Researcher: The target is a PepSY domain-containing protein from Paenibacillus: MKKIYLILLMAVSITVIYQLHKPTIREDKAILKAKEYVNVINEKKSTGFHINRVTYCLLDNDTVWNRIIGSRQWTVMVDGVSVEINAYTGEFVRMIFPLDGVITELPK

The starting minibinder is: SEFGIEFSEEEKELIEEVIRTVARKRGEKAAENVVLFIRKNFKMMAYYKDSPRGEEVREYAFDQLRKILAAA

The predicted pose of the binder on its target:
């Protein structure tokens, strides 16, 4: 009985250590992905959002808890549009248009 | 404030006017979305606060607010 709790504690500890050291995609890749996602909107919605100006890029939600559960994100500001990207995979999370709403799924 | 940033009275008034105007002209849901966008800009401003780009990022953030107010 005591050995089982020790084994579970070791497994949990190893998992936590692994998650704390899990690498993220690099900033330059996050910027490229953000531009790609804005272009998807331009193509599918026939809009003309500019993609050449990236104002800032931040590894957002970077807390110990979010490292453990794997929920960190890149936030990239592409000419007045905020693009949130999974920090580990580069997958689209959310796009925020200040007056035109929030998109949680890219159009197909 | 909650991001460790001090705002001037003029800056505070602009933030409040943007939220109030968007709520009045576009509705409460739009005002919630604007608050979300504003908070993202303030996170960026806090992140860059002590960097060479700190002033540029602050100016950009408030320029975005002025644009939102004008477009509302």
């Amino acid at each position: 009985m005591k050995k089982i709790y020790l084994i579970l504690l070791m497994a949990v500890s190893i998992t936590v250590i692994y998650q704390l050291h899990k690498p993220t995609i690099r900033e330059d890749k996050a910027i490229l992905k953000a531009k790609e996602y804005v272009n998807v909107i331009n193509e599918k919605k026939s809009t003309g959002f500019h993609i050449n100006r990236v104002t800032y890029c931040l590894l957002d939600n970077d807390t110990v808890w979010n490292r453990i559960i794997g929920s960190r994100q890149w936030t990239v500001m592409v000419d007045g549009v905020s693009v949130e990207i999974n920090a580990y995979t580069g997958e689209f999370v959310r796009m925020i248009f200040p007056l035109d709403g929030v998109i949680t799924e890219l159009p197909k | 404030s909650e991001f460790g940033i001090e705002f001037s009275e003029e800056e505070k008034e602009l933030i409040e006017e943007v939220i109030r105007t968007v709520a009045r002209k576009r509705g409460e849901k739009a005002a919630e979305n604007v608050v979300l966008f504003i908070r993202k800009n303030f996170k960026m401003m806090a992140y860059y606060k002590d960097s060479p780009r700190g002033e540029e990022v602050r100016e950009y953030a408030f320029d975005q607010l002025r644009k939102i107010l004008a477009a509302a």

Modeller: All structures and binding changes here are computed predictions, not measurements.

Researcher: What does N33F/F37Y do in the binder's second helix?

Modeller: It is predicted to strengthen binding greatly and becomes the current lead. Tyr37 keeps a ring against the target's Met77, Ile96 and Pro98, reaches Phe97, and adds a hydrogen bond to the Gly80 backbone. Phe33 touches target Gly101 as well as Val102. The hydroxyl plausibly anchors the ring on this hydrophobic patch, though either substitution could contribute.

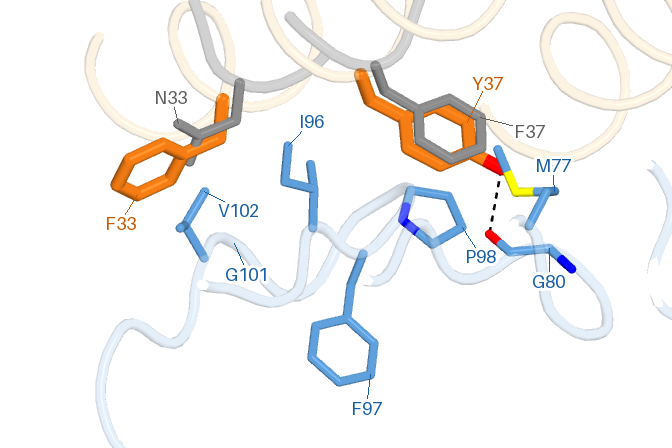
N33F/F37Y, with old side chains gray, new ones orange, and target residues including Gly80, Phe97 and Val102 blue. The close-ups each come from a single predicted structure, whose polar contacts are dashed; the text counts only contacts that most of the models share.

Researcher: Building on that, what about R26K/Y48E?

Modeller: This design is a far poorer predicted binder. In helix 1, Lys26 loses the arginine's contact with target Leu99. Tyr48 lay against target Tyr56, whereas Glu48 meets Leu58. Trading aromatic packing for a charge beside a hydrophobic side chain may be costly.

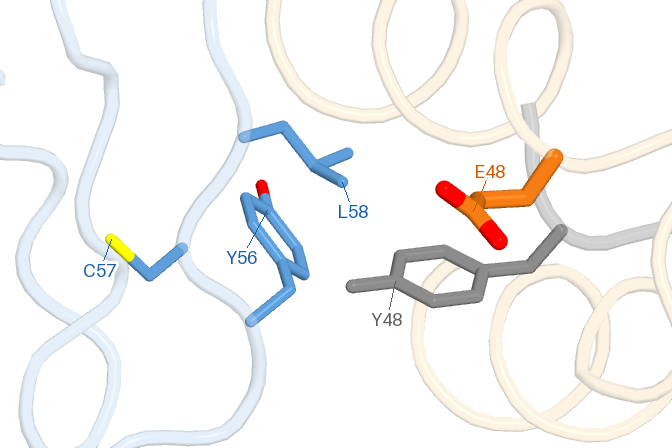
Y48E beside target Tyr56, Cys57 and Leu58.

Researcher: And M44V/Q64L?

Modeller: It underperforms in silico. Valine touches target Tyr56 and Leu58 just as methionine did, and position 64 in helix 3 only grazes target Gly80 either way. The contacts don't explain the decline.

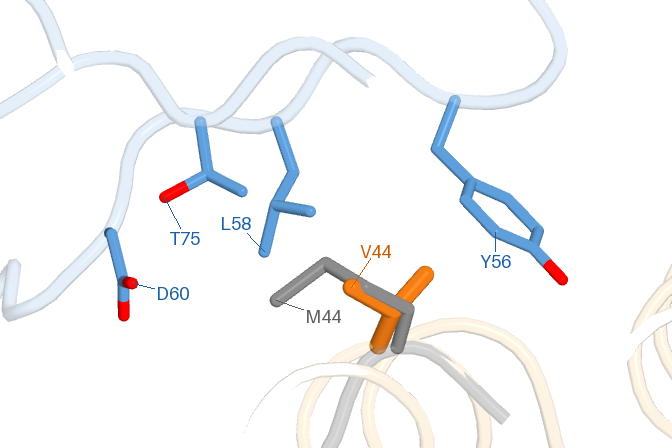
M44V near target Tyr56 and Leu58.

Researcher: How does R26V/Y37I fare?

Modeller: It is predicted to bind much more weakly, with no reliable placement on the target. It removes the arginine that touched target Leu99, along with the ring and hydroxyl at 37. Those losses could matter, but the new contacts are unknown.

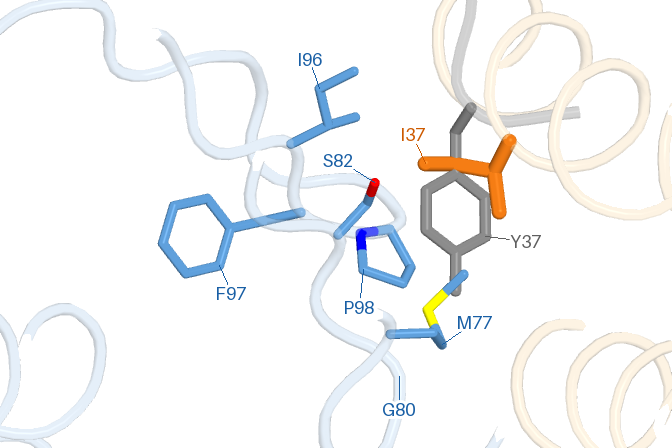
Y37I with target Met77, Gly80 and Pro98.

Researcher: What if that isoleucine comes in Y37I/Q64I?

Modeller: Predicted binding again weakens sharply. Ile37 still touches the target's Met77, Ile96 and Pro98, but loses Phe97 and the hydrogen bond to Gly80. Ile64 now rests against that glycine, so hydrophobic contact alone seems a poor replacement for what tyrosine supplies.

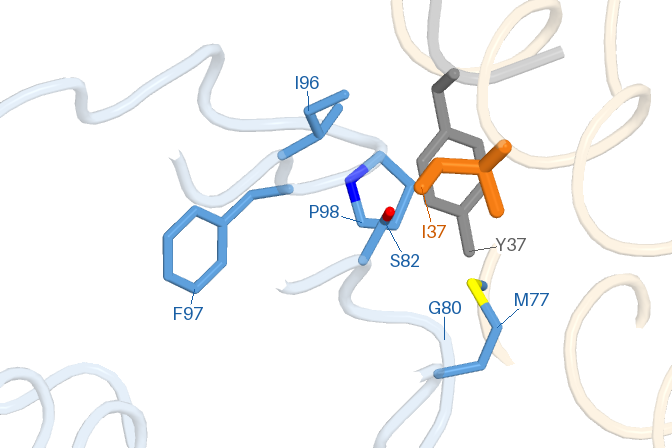
Y37I among target Met77, Gly80, Ile96 and Phe97.

Researcher: What happens with Y37M/Y48W?

Modeller: The design underperforms badly in silico, and its binding geometry is uncertain. Methionine cannot reproduce the tyrosine's hydrogen bond to target Gly80, and tryptophan may be too bulky where Tyr48 met target Tyr56. Both ideas rest on the old contacts alone.

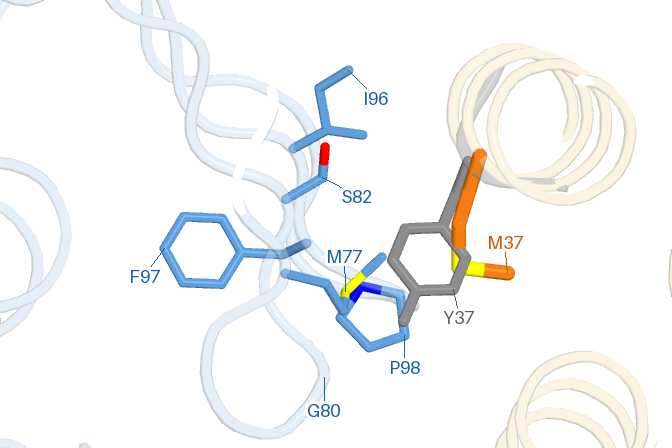
Y37M laid onto the earlier design's pose, near target Met77, Gly80 and Pro98.

Researcher: What about L36E/K40R?

Modeller: It is a much poorer predicted binder, without a trustworthy pose. Leu36 lay against target Arg94 and Ile96, while Lys40 formed salt bridges with target Asp60 and Glu84. Glutamate may spoil the hydrophobic contact, and arginine, though still positive, may fit differently between the acids.

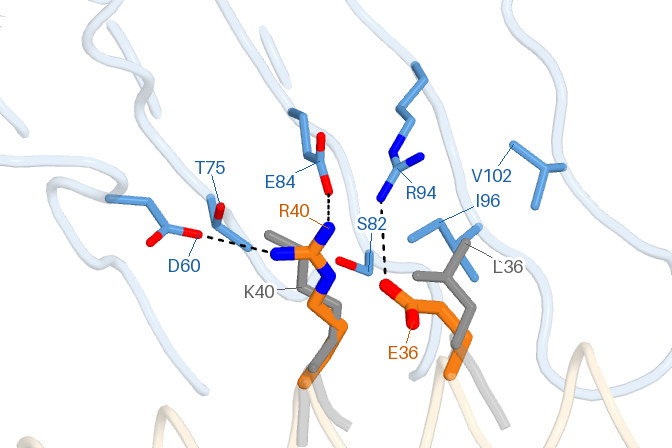
L36E/K40R with target Asp60, Glu84, Arg94 and Ile96.

Researcher: How does Y37W/Y60H compare with the current lead?

Modeller: It is predicted to bind far more weakly. Trp37 keeps the hydrogen bond to target Gly80 but loses Phe97. In helix 3, His60 hydrogen-bonds to target Thr55, giving up the tyrosine's contact with Met77 and its own bond to Gly80. A hydrogen bond from position 37 is apparently not enough to offset these changes.

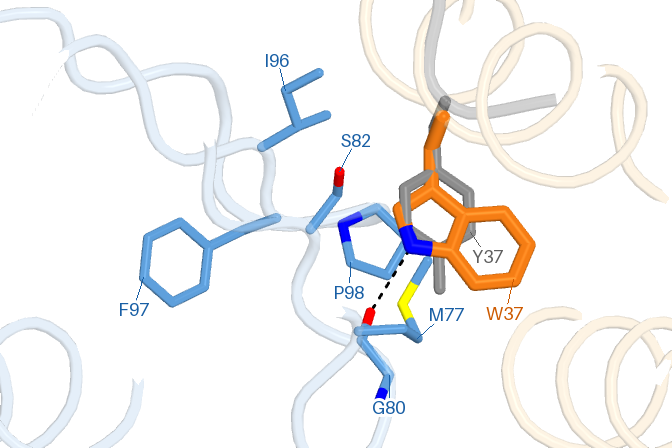
Y37W beside target Met77, Gly80 and Phe97.

Researcher: And F33D/N41L?

Modeller: That design outperforms in silico and becomes the current lead. Asp33 touches target Gly101 and Val102 as phenylalanine did, suggesting this loop needs no aromatic partner. Leu41 gives up the asparagine's hydrogen bond to target Tyr56 and just brushes Met77. Elsewhere, binder Lys40 gains packing against target Ser82 and Glu84, and binder Tyr48 bonds to the target's Cys57 backbone, so the benefit may be indirect.

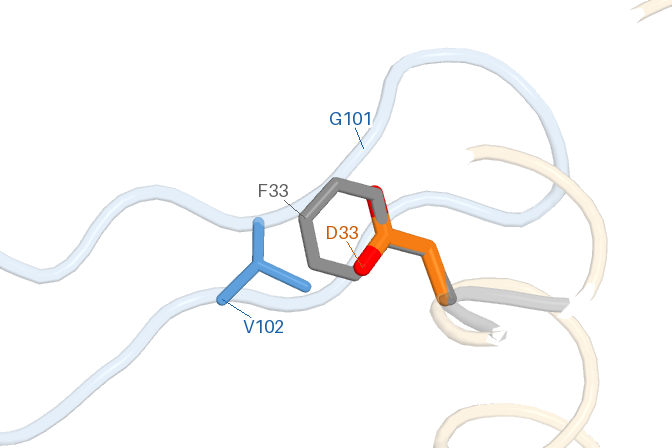
F33D beside target Gly101 and Val102.

Researcher: From there, what does R26Y/D33E/M44S do?

Modeller: It is predicted to weaken binding. Positions 26 and 33 keep much the same contacts. Ser44 adds a hydrogen bond to target Tyr56 but loses Met77, and the binder's Arg53 and Glu56 both let go of that tyrosine. Those losses may outweigh the new bond.

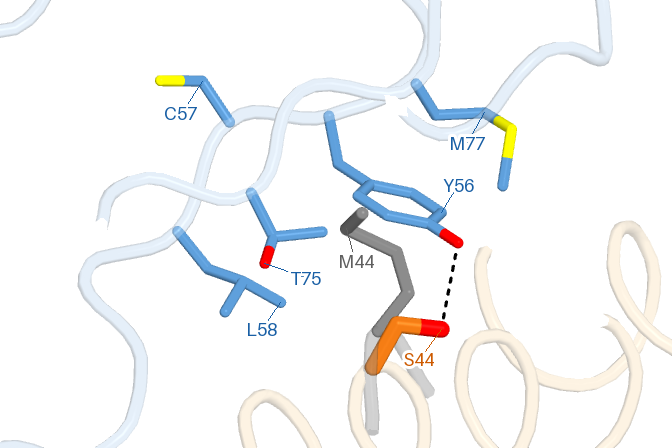
M44S near target Tyr56 and Met77.

Researcher: What about Y37F/V57L/Y60F?

Modeller: This is a poorer predicted binder. Leu57 touches target Tyr56 as valine did, and both phenylalanines retain most or all of the tyrosines' packing. Neither can hydrogen-bond to the target's Gly80 backbone, however. That suggests the hydroxyls are useful, without isolating either one.

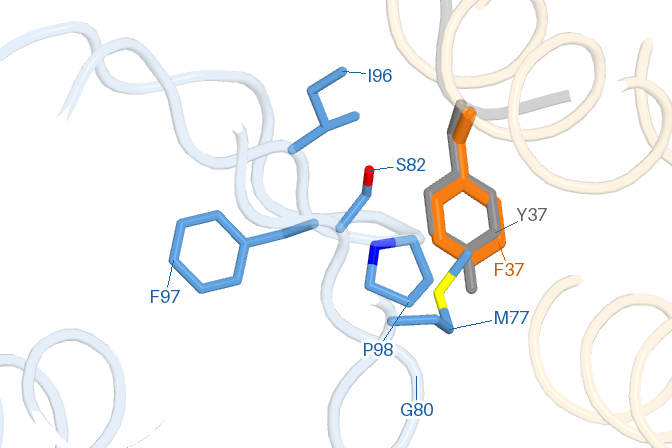
Y37F with target Gly80, Ile96, Phe97 and Pro98.

Researcher: How does V22W/K43H turn out?

Modeller: It underperforms by a wide margin in silico, and no dependable complex emerges. Val22 sat against target Leu99, and Lys43 paired with target Asp60. Tryptophan could crowd the first site, while the shorter, mostly neutral histidine is unlikely to sustain the salt bridge.

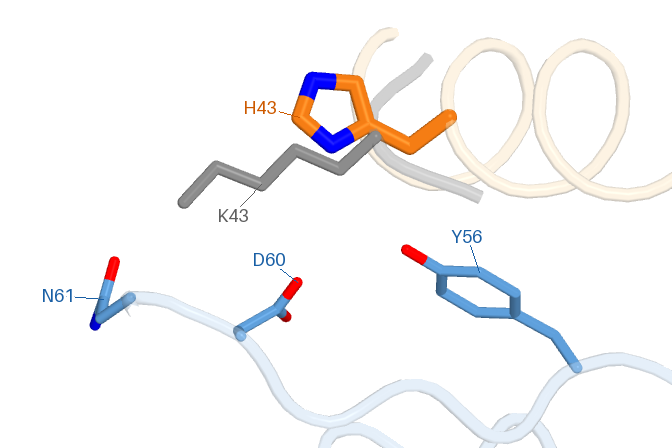
K43H near target Asp60 and Asn61.

Researcher: And V22I/L41M?

Modeller: Binding is predicted to be much weaker. Ile22 only skims target Leu99, where valine packed, and Met41 remains marginal at target Met77. Binder Glu56 also loses its hold on target Tyr56. Position 22 may be sensitive to shape, but these modest shifts don't fully explain so large a drop.

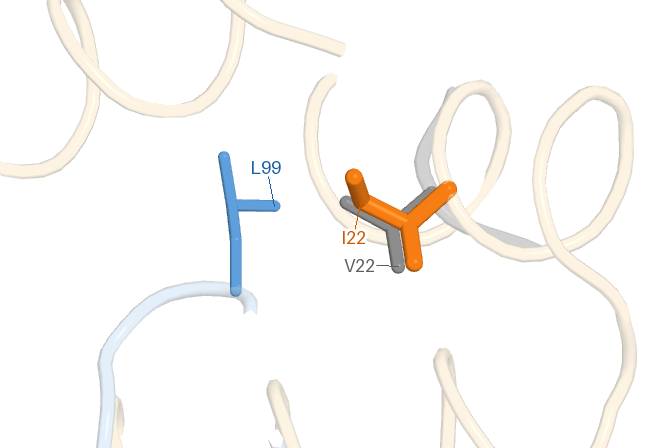
V22I beside target Leu99.

Researcher: What comes of V34R/R53Q?

Modeller: A far poorer predicted binder. Where valine hardly reached target Pro98, Arg34 hydrogen-bonds to the backbones of Phe97, Pro98 and Asp100. But Gln53 loses the arginine's packing against target Tyr56, and binder Glu56 disengages too. New bonds on one side may not repay the cost of burying a charge and loosening the other side.

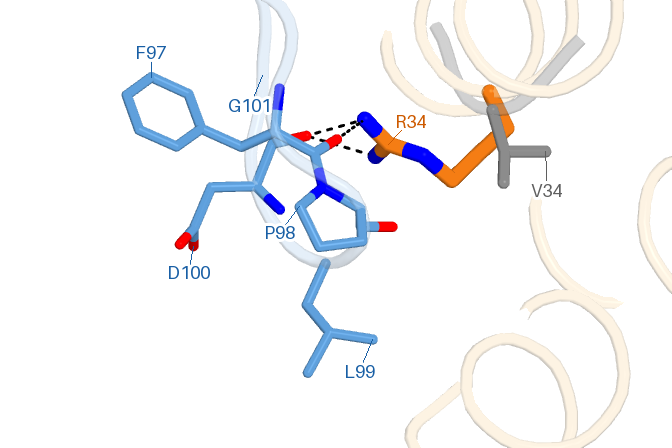
V34R alongside target Phe97, Pro98 and Asp100.

Researcher: What does K43R/M44W do?

Modeller: It is predicted to weaken binding substantially. Arg43 preserves the salt bridge to target Asp60. Trp44 spreads across target Tyr56, Cys57 and Leu58 and leaves Met77, while binder Tyr48 loses its bond to Cys57. The large ring may disturb its neighbours.

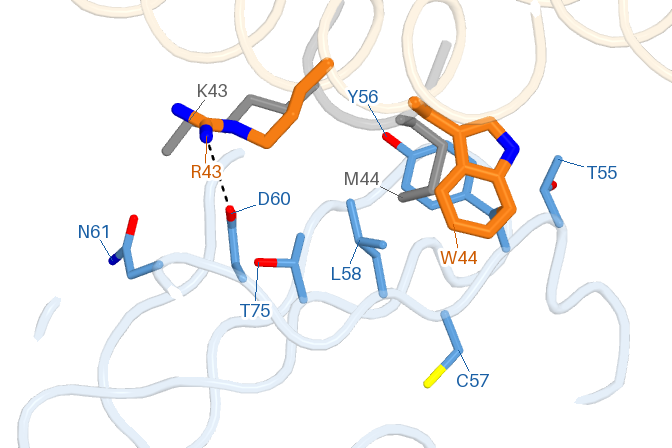
K43R/M44W with target Tyr56, Cys57, Leu58 and Asp60.

Researcher: How about E56S/Y60F?

Modeller: It underperforms the current lead in silico. Glu56 both packed against and hydrogen-bonded to target Tyr56, whereas serine offers only a backbone bond. Phe60 still touches target Tyr56 and Met77 but cannot bond to Gly80. Either loss could account for the result.

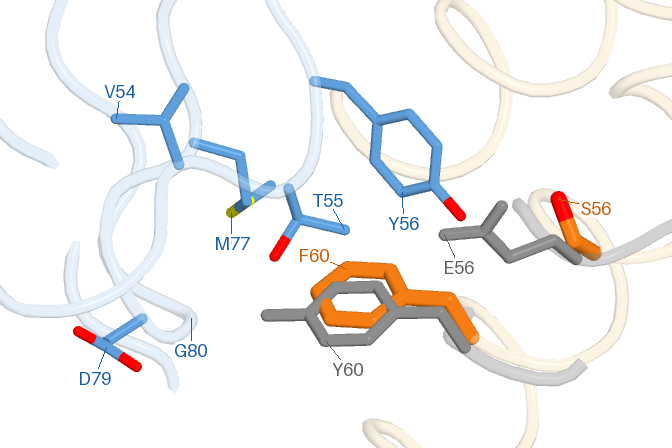
E56S/Y60F near target Tyr56, Met77 and Gly80.

Researcher: And R26L/K40L?

Modeller: This design is predicted to bind much more weakly. Position 26 stays at the fringe of target Leu99. Leu40 retains only target Ile96, losing the salt bridges to Asp60 and Glu84 and a hydrogen bond to Thr75. Leaving those acids without the lysine's charge is the likelier cause.

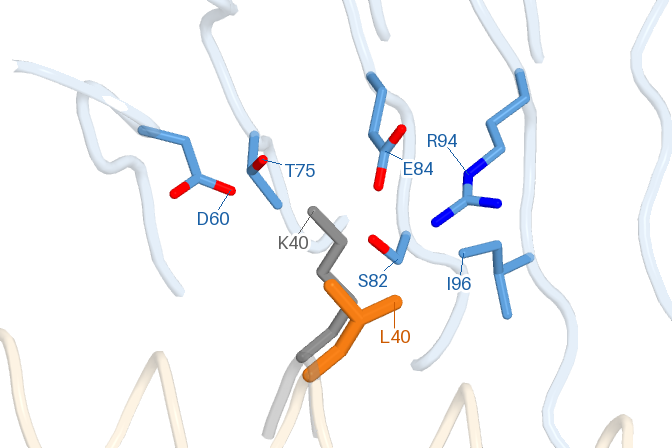
K40L among target Asp60, Thr75, Glu84 and Ile96.

Researcher: What happens with K25R/M44A/A46G?

Modeller: It is predicted to bind more tightly and becomes the current lead. Positions 25 and 46 make no lasting target contact before or after. Ala44 keeps target Tyr56 and drops Met77. Binder Lys43 regains a hydrogen bond to target Asn61, and binder Arg53 and Tyr60 regain contact with target Thr55, though some other contacts go. Alanine may let the helix settle, but the same contacts returned in poorer designs, including the one with Ser44, so the cause is unclear.

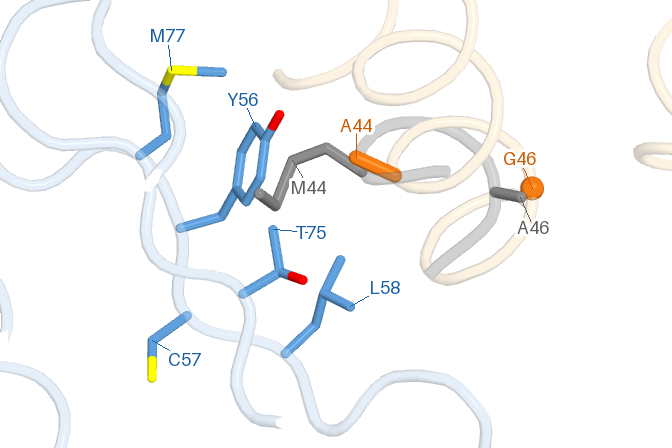
M44A/A46G with target Tyr56, Leu58 and Met77.

Researcher: Which design is best overall?

Modeller: That one, a far better predicted binder than the start. It carries K25R/N33D/F37Y/N41L/M44A/A46G: SEFGIEFSEEEKELIEEVIRTVARRRGEKAAEDVVLYIRKLFKAMGYYKDSPRGEEVREYAFDQLRKILAAA

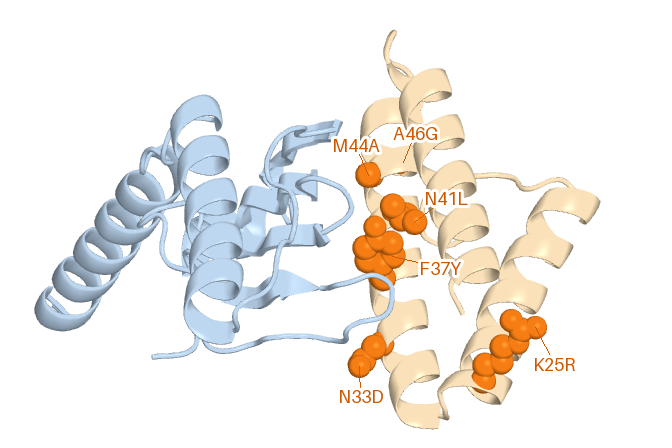
The final complex, with the target pale blue, the binder pale orange and side chains that differ from the start as orange spheres.

Researcher: So what does this target want from a binder?

Modeller: The predictions favor hydrophobic packing secured by polar contacts, mostly from helix 2. They favor tyrosine at binder position 37, covering the target's Met77 and Ile96 to Pro98 while bonding to the Gly80 backbone. They also favor lysines at 40 and 43, both facing target Asp60, with Lys40 reaching Glu84 too.

Around target Tyr56, the preferred binder has tyrosines at 48 and 60 and a small alanine at 44, with Arg53 bonding to the target's Thr55 backbone. Binder Val22 and Ile68 supply aliphatic contact with target Leu99, as Leu36 does with target Ile96, and binder Tyr47 covers target Leu58. Position 33 accepts either phenylalanine or aspartate.

The modelled results argue against replacing Tyr37 or Tyr60, changing either lysine even to arginine, putting acids at 36 or 48, or adding bulk at 22 or 44. Because substitutions always came together, each of these preferences remains an inference.